Biochemist: A tryptophan in a loop marks this site on a DUF4174 domain-containing protein, and we have an 81-residue minibinder against it.

The target is: MADTDNLNDFLWQSRPVVVFADSENDPRFEQQMALLEAQADALAERDIVVLTDTDASLKSPLRNTLRPRGFMIALIGKDGGVKLRKASPWDVRELTRVVDKMPMRQREVRDRREVDAAQE

The starting binder is: MTEYELKVMKELYEIYQEIVAEGGIDLEELAKALKGYPEDLVKDFLKEVFEMSVDFISPEQREEAKRAVKEVLRLYRELRQ

How do they meet?

Structural biologist: All the structures and binding effects here are computed predictions; none was measured at the bench. That tryptophan, target W12, lies against L6, K10 and Y13 of binder helix 1. Binder M9, D44, E48 and M52 cover the target's nonpolar stretch of M102, P103 and M104, while binder E5 and D44 form salt bridges with target R107.

Biochemist: With that as the parent, what does E48R/F56L do?

Structural biologist: It is predicted to impair binding severely. Binder E48, in helix 3, rests against target P103 and M104 and hydrogen-bonds to the M104 backbone, whereas loop residue F56 has no lasting contact. The mutant has no reliable pose. Arginine probably cannot replace the acid as a hydrogen-bond acceptor, though both positions changed together.

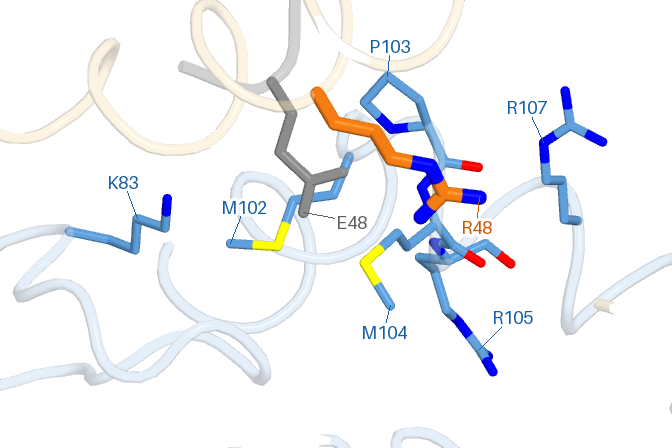
E48R overlaid on the parent's pose, with the old side chain gray, the new one orange, and target residues including K83, P103 and M104 blue. In every panel, a dashed line is a polar contact in that particular model; the discussion ignores those that don't recur across predictions.

Biochemist: What about D55T?

Structural biologist: It ranks about level with the parent, which stays. Neither aspartate nor threonine holds a contact with the target from this binder loop position.

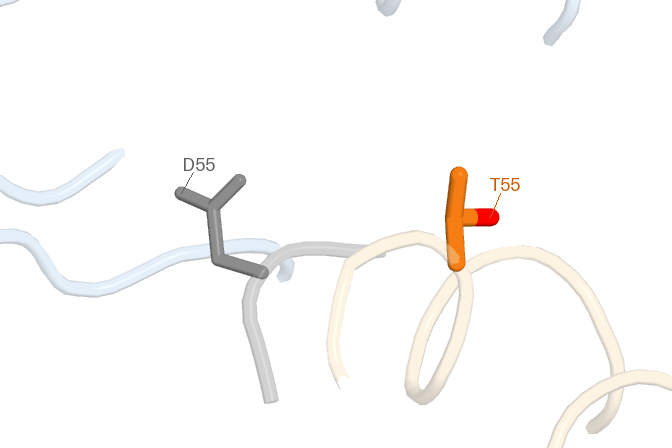
D55T, with the parent overlaid on the mutant's pose and no target residue near enough to draw.

Biochemist: And E48M/S53Y?

Structural biologist: That mutant is far less likely to bind, by the model, and cannot be placed with confidence. Methionine keeps roughly the reach of binder E48 but lacks the carboxylate that bonded to the target backbone. Loop residue S53 only grazed target K83, and tyrosine's share of the loss is unclear.

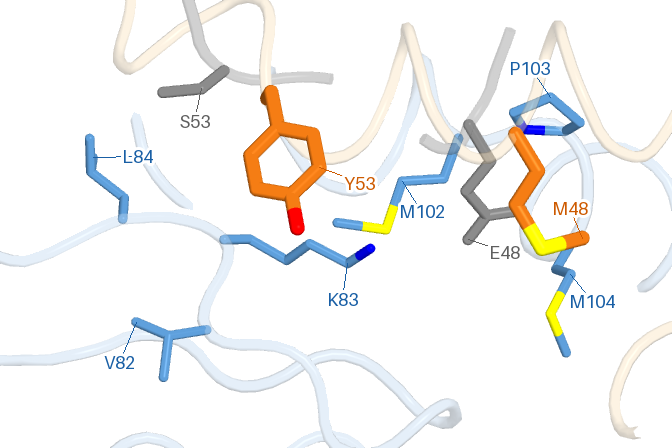
E48M/S53Y on the parent's pose, near target K83, P103 and M104.

Biochemist: How does M1Y/E48M fare?

Structural biologist: It ranks far worse, again without a dependable pose. Binder M1 lay against target M104 and R107, with its backbone hydrogen-bonded to D111. Tyrosine might disturb that, but the recurring loss of the acid at 48 is also suspect.

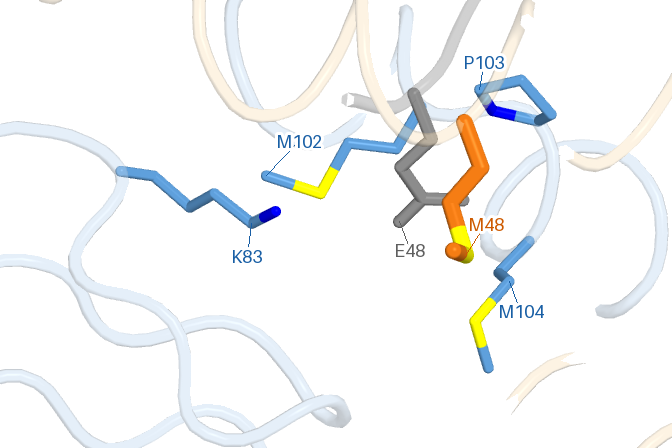
E48M on the parent's pose, beside target K83 and M102 to M104.

Biochemist: What happens with E48D/F56Q?

Structural biologist: Predicted binding is essentially unchanged, so the parent stays. Binder D48 gives up the target M104 contacts but still touches P103 and gains a salt bridge to K83, although it sits near the like charge of D79. Binder Q56 makes no steady contact. A shorter acid seems able to compensate with a different partner.

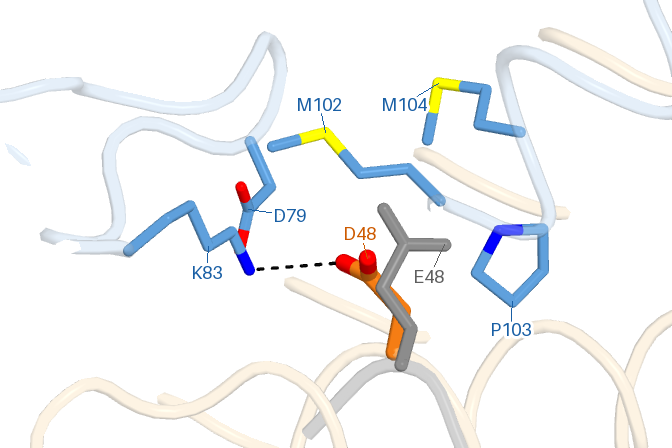
E48D among target D79, K83, P103 and M104.

Biochemist: And E48F alone?

Structural biologist: It is predicted to impair binding greatly, and no trustworthy pose emerges. This isolates binder position 48. A ring might in principle cover target P103 and M104, but it offers neither charge nor a good hydrogen-bond acceptor, so nonpolar contact appears insufficient here.

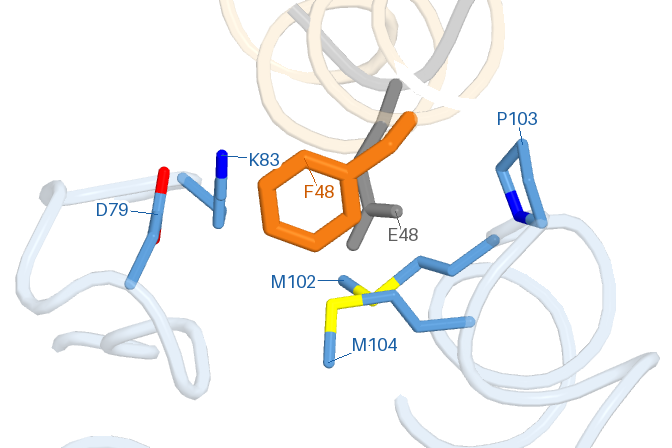
E48F on the parent's pose, with target D79, K83, P103 and M104.

Biochemist: What about M1I/V54W?

Structural biologist: It ranks worse, and its placement is uncertain. Branched isoleucine may fit target M104 and R107 less well than flexible methionine. Alternatively, tryptophan may be too bulky for the binder loop, where V54 had no stable contact. The contacts cannot settle which.

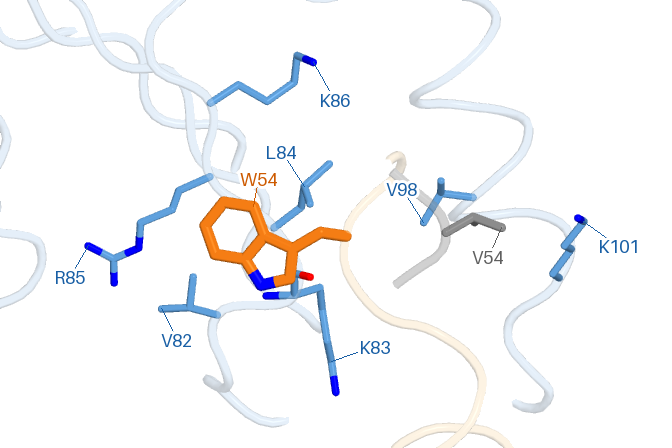
V54W on the parent's pose, near target V82 to K86, V98 and K101.

Biochemist: And E48M/F56W?

Structural biologist: By the model, it is much less likely to bind. There is no credible pose to inspect. A larger ring at binder position 56, previously unengaged, does not rescue a mutant missing the acid at 48.

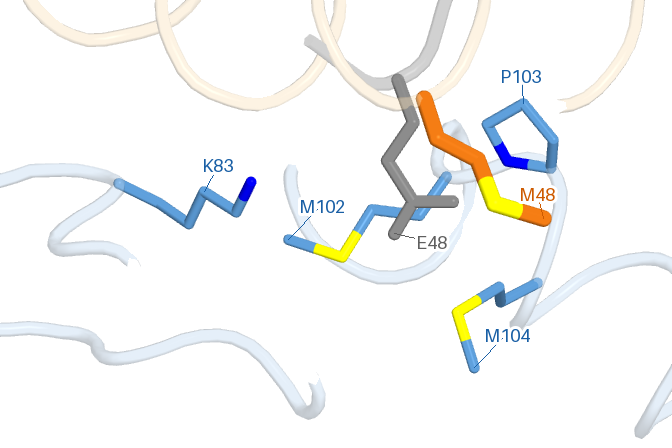
E48M overlaid on the parent's pose, by target K83, P103 and M104.

Biochemist: What does E5Q/E48D do?

Structural biologist: It is predicted to impair binding, leaving the pose unresolved. Glutamine removes the helix 1 charge that paired with target R107. Since E48D was tolerated alongside F56Q, I suspect that lost salt bridge, though E5Q is not isolated.

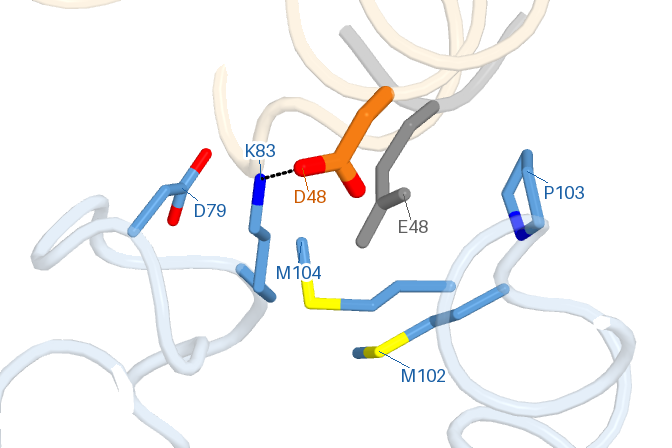
E48D with target D79, K83 and M102 to M104.

Biochemist: How about M9W?

Structural biologist: This mutation is predicted to improve binding, and the mutant becomes the parent. In binder helix 1, methionine touched target M104; tryptophan reaches both M104 and W12, its broad ring plausibly filling the space between them. Elsewhere, the binder's T2 backbone bonds to target D111 and binder L41 meets target R107, while binder E48 stops packing against M104.

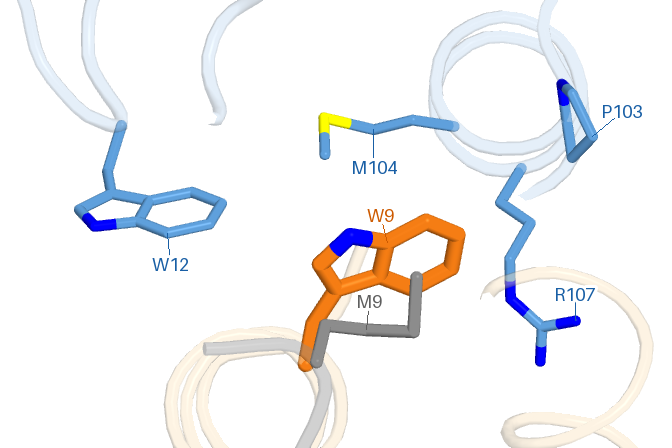
M9W with target W12, P103, M104 and R107.

Biochemist: And E48D/M52F?

Structural biologist: It ranks better, so both mutations carry forward. Binder loop residue 52 already touched target K101 and M102, and phenylalanine adds P103; aromatic rings often sit well against proline. Binder D48 keeps what E48 has in this parent, including the target K83 salt bridge and M104 backbone bond. Binder Y13 loses a hydrogen bond to the target D79 backbone. The ring is a tempting explanation, but the gain belongs to the pair.

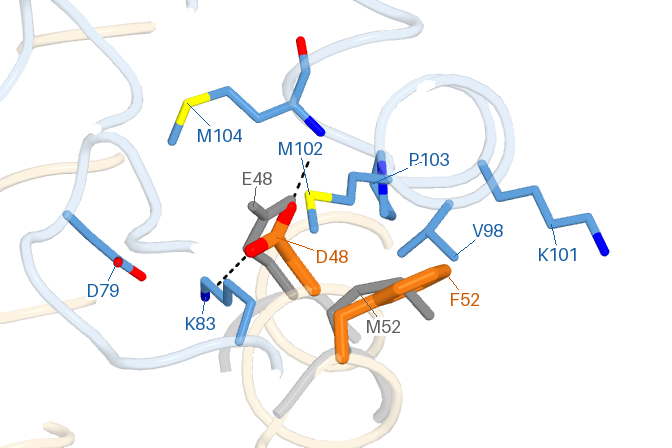
E48D/M52F with target D79, K83 and K101 to M104.

Biochemist: What comes of Y13T/I57S?

Structural biologist: The model finds it more likely to bind, making it the new parent. The smaller binder T13 keeps target W12 but lets go of D79, and binder E5 gains a salt bridge to target R110. Loop position 57 has no persistent contact before or after. The helix may settle differently, but neither mutation can be credited alone.

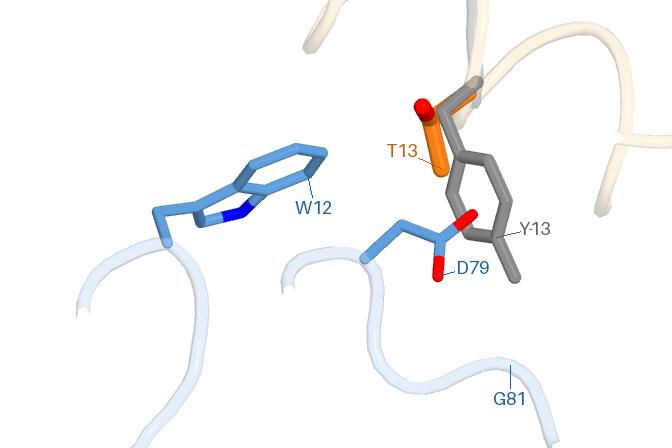
Y13T near target W12, D79 and G81.

Biochemist: And K47T/R62S?

Structural biologist: Its rank hardly moves, and the parent is kept. In binder helix 3, threonine rests on target P103, which lysine only brushed, but binder D48 loses its bond to the target M104 backbone. Those effects may cancel. Position 62, in helix 4, stays out of steady contact.

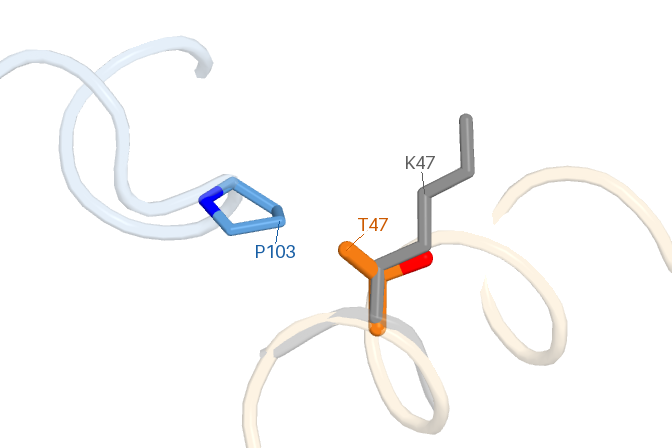
K47T beside target P103.

Biochemist: What does D44M do?

Structural biologist: It ranks far worse. Methionine in binder helix 3 touches target P103 and R107 but cannot form aspartate's salt bridge to R107. Binder D40 also loses a backbone hydrogen bond to that arginine, L41 its packing there, and D48 its bond to target M104. The charge at 44 appears to hold this whole helix face in position.

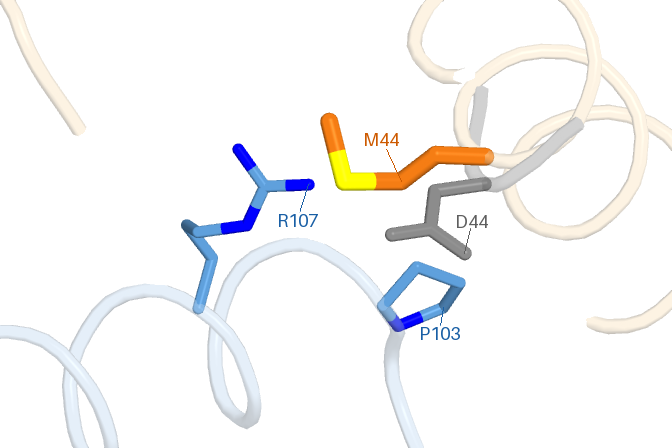
D44M with target P103 and R107.

Biochemist: How does E5L/L41F turn out?

Structural biologist: It is predicted to impair binding sharply. Binder E5 paired with target R107 and R110, despite the nearby acid D111, whereas leucine scarcely reaches R107. In helix 3, F41 lies against R107 as L41 did. Binder F52 gains a backbone hydrogen bond to target K83, and binder M1 leaves target M104. The lost salt bridges seem the likeliest cause, though the ring may contribute.

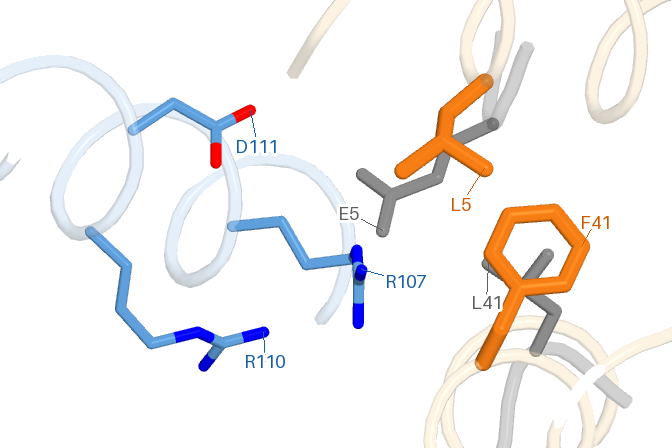
E5L/L41F with target R107, R110 and D111.

Biochemist: What about D40E/F52L?

Structural biologist: Binding is far less likely, by the model. Binder D40, in helix 3, held target R107 through a salt bridge and a backbone hydrogen bond; the longer glutamate hardly touches it. Binder L52 keeps target M102 but exchanges K101 and P103 for K83. Binder W9 also loses target P103, and D48 its M104 bond. Both mutations preserve chemical class, suggesting that length or shape matters at one or both positions.

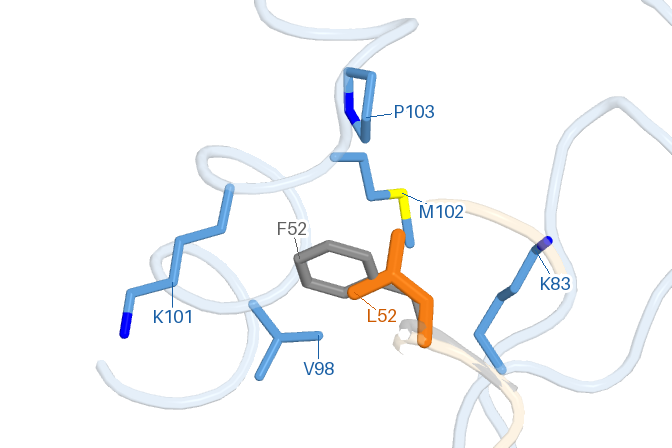
F52L among target K83, V98 and K101 to P103.

Biochemist: And K47M?

Structural biologist: It makes little difference to predicted binding and is not kept. Methionine, like lysine, just skims target P103, so the binder's charge here seems dispensable.

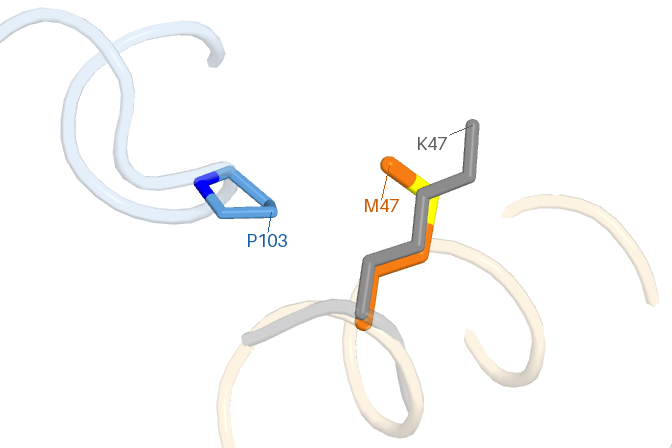
K47M next to target P103.

Biochemist: What happens with L41I/S53Y?

Structural biologist: That mutant ranks worse. Binder Y53 gains a hydrogen bond to target D79 and lies against G81 and K83, and binder M1 picks up target R107. Yet I41 largely loses leucine's contact with R107. Isoleucine's different branching may cost more than the additions supply, or tyrosine may itself be unfavorable.

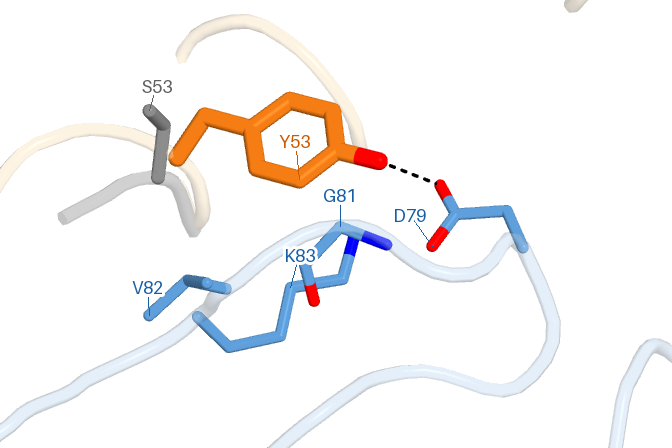
S53Y with target D79, G81, V82 and K83.

Biochemist: Which design is best overall?

Structural biologist: The one carrying M9W/Y13T/E48D/M52F/I57S, which ranks far better than the start and has a confidently predicted interface.

Its sequence is: MTEYELKVWKELTEIYQEIVAEGGIDLEELAKALKGYPEDLVKDFLKDVFEFSVDFSSPEQREEAKRAVKEVLRLYRELRQ

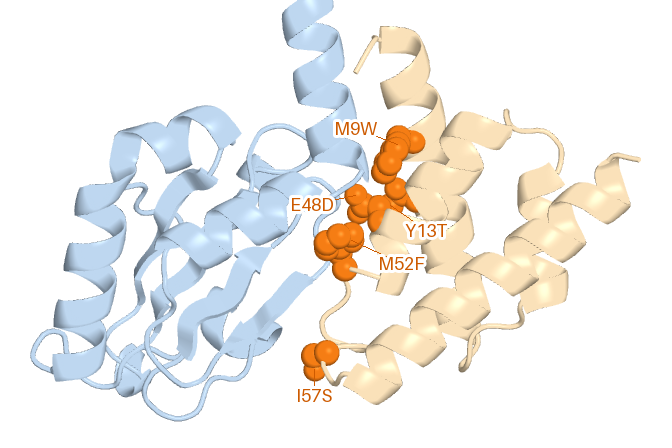
The whole final complex, with the target pale blue, the binder pale orange, and side chains that differ from the start as orange spheres.

Biochemist: So what does this target want from a binder?

Structural biologist: The predictions favor aromatic packing bordered by well-placed acids. Binder W9 spans target W12, P103 and M104, with binder L6, K10 and T13 also surrounding W12. Binder F52 covers target K101 to P103, although its ring was only ever judged in paired mutations. Binder V54, though unchanged, now pairs its backbone with target V82 and K83, and the backbone of binder M1 and T2 bonds to target D111.

Among the acids, binder E5 pairs with target R107 and R110, while D40 and D44 converge on R107, with binder L41 alongside. Either glutamate or aspartate at binder position 48 can serve target K83 and the M104 backbone.

The predictions argue most directly against nonpolar replacements at 44 or 48. Paired mutants also caution against making 48 positive, neutralizing 5, or assuming that similar side chains are interchangeable at 40, 41 and 52. Binder positions 47, 55 and 62 look tolerant, but the changes tried there bring no predicted gain.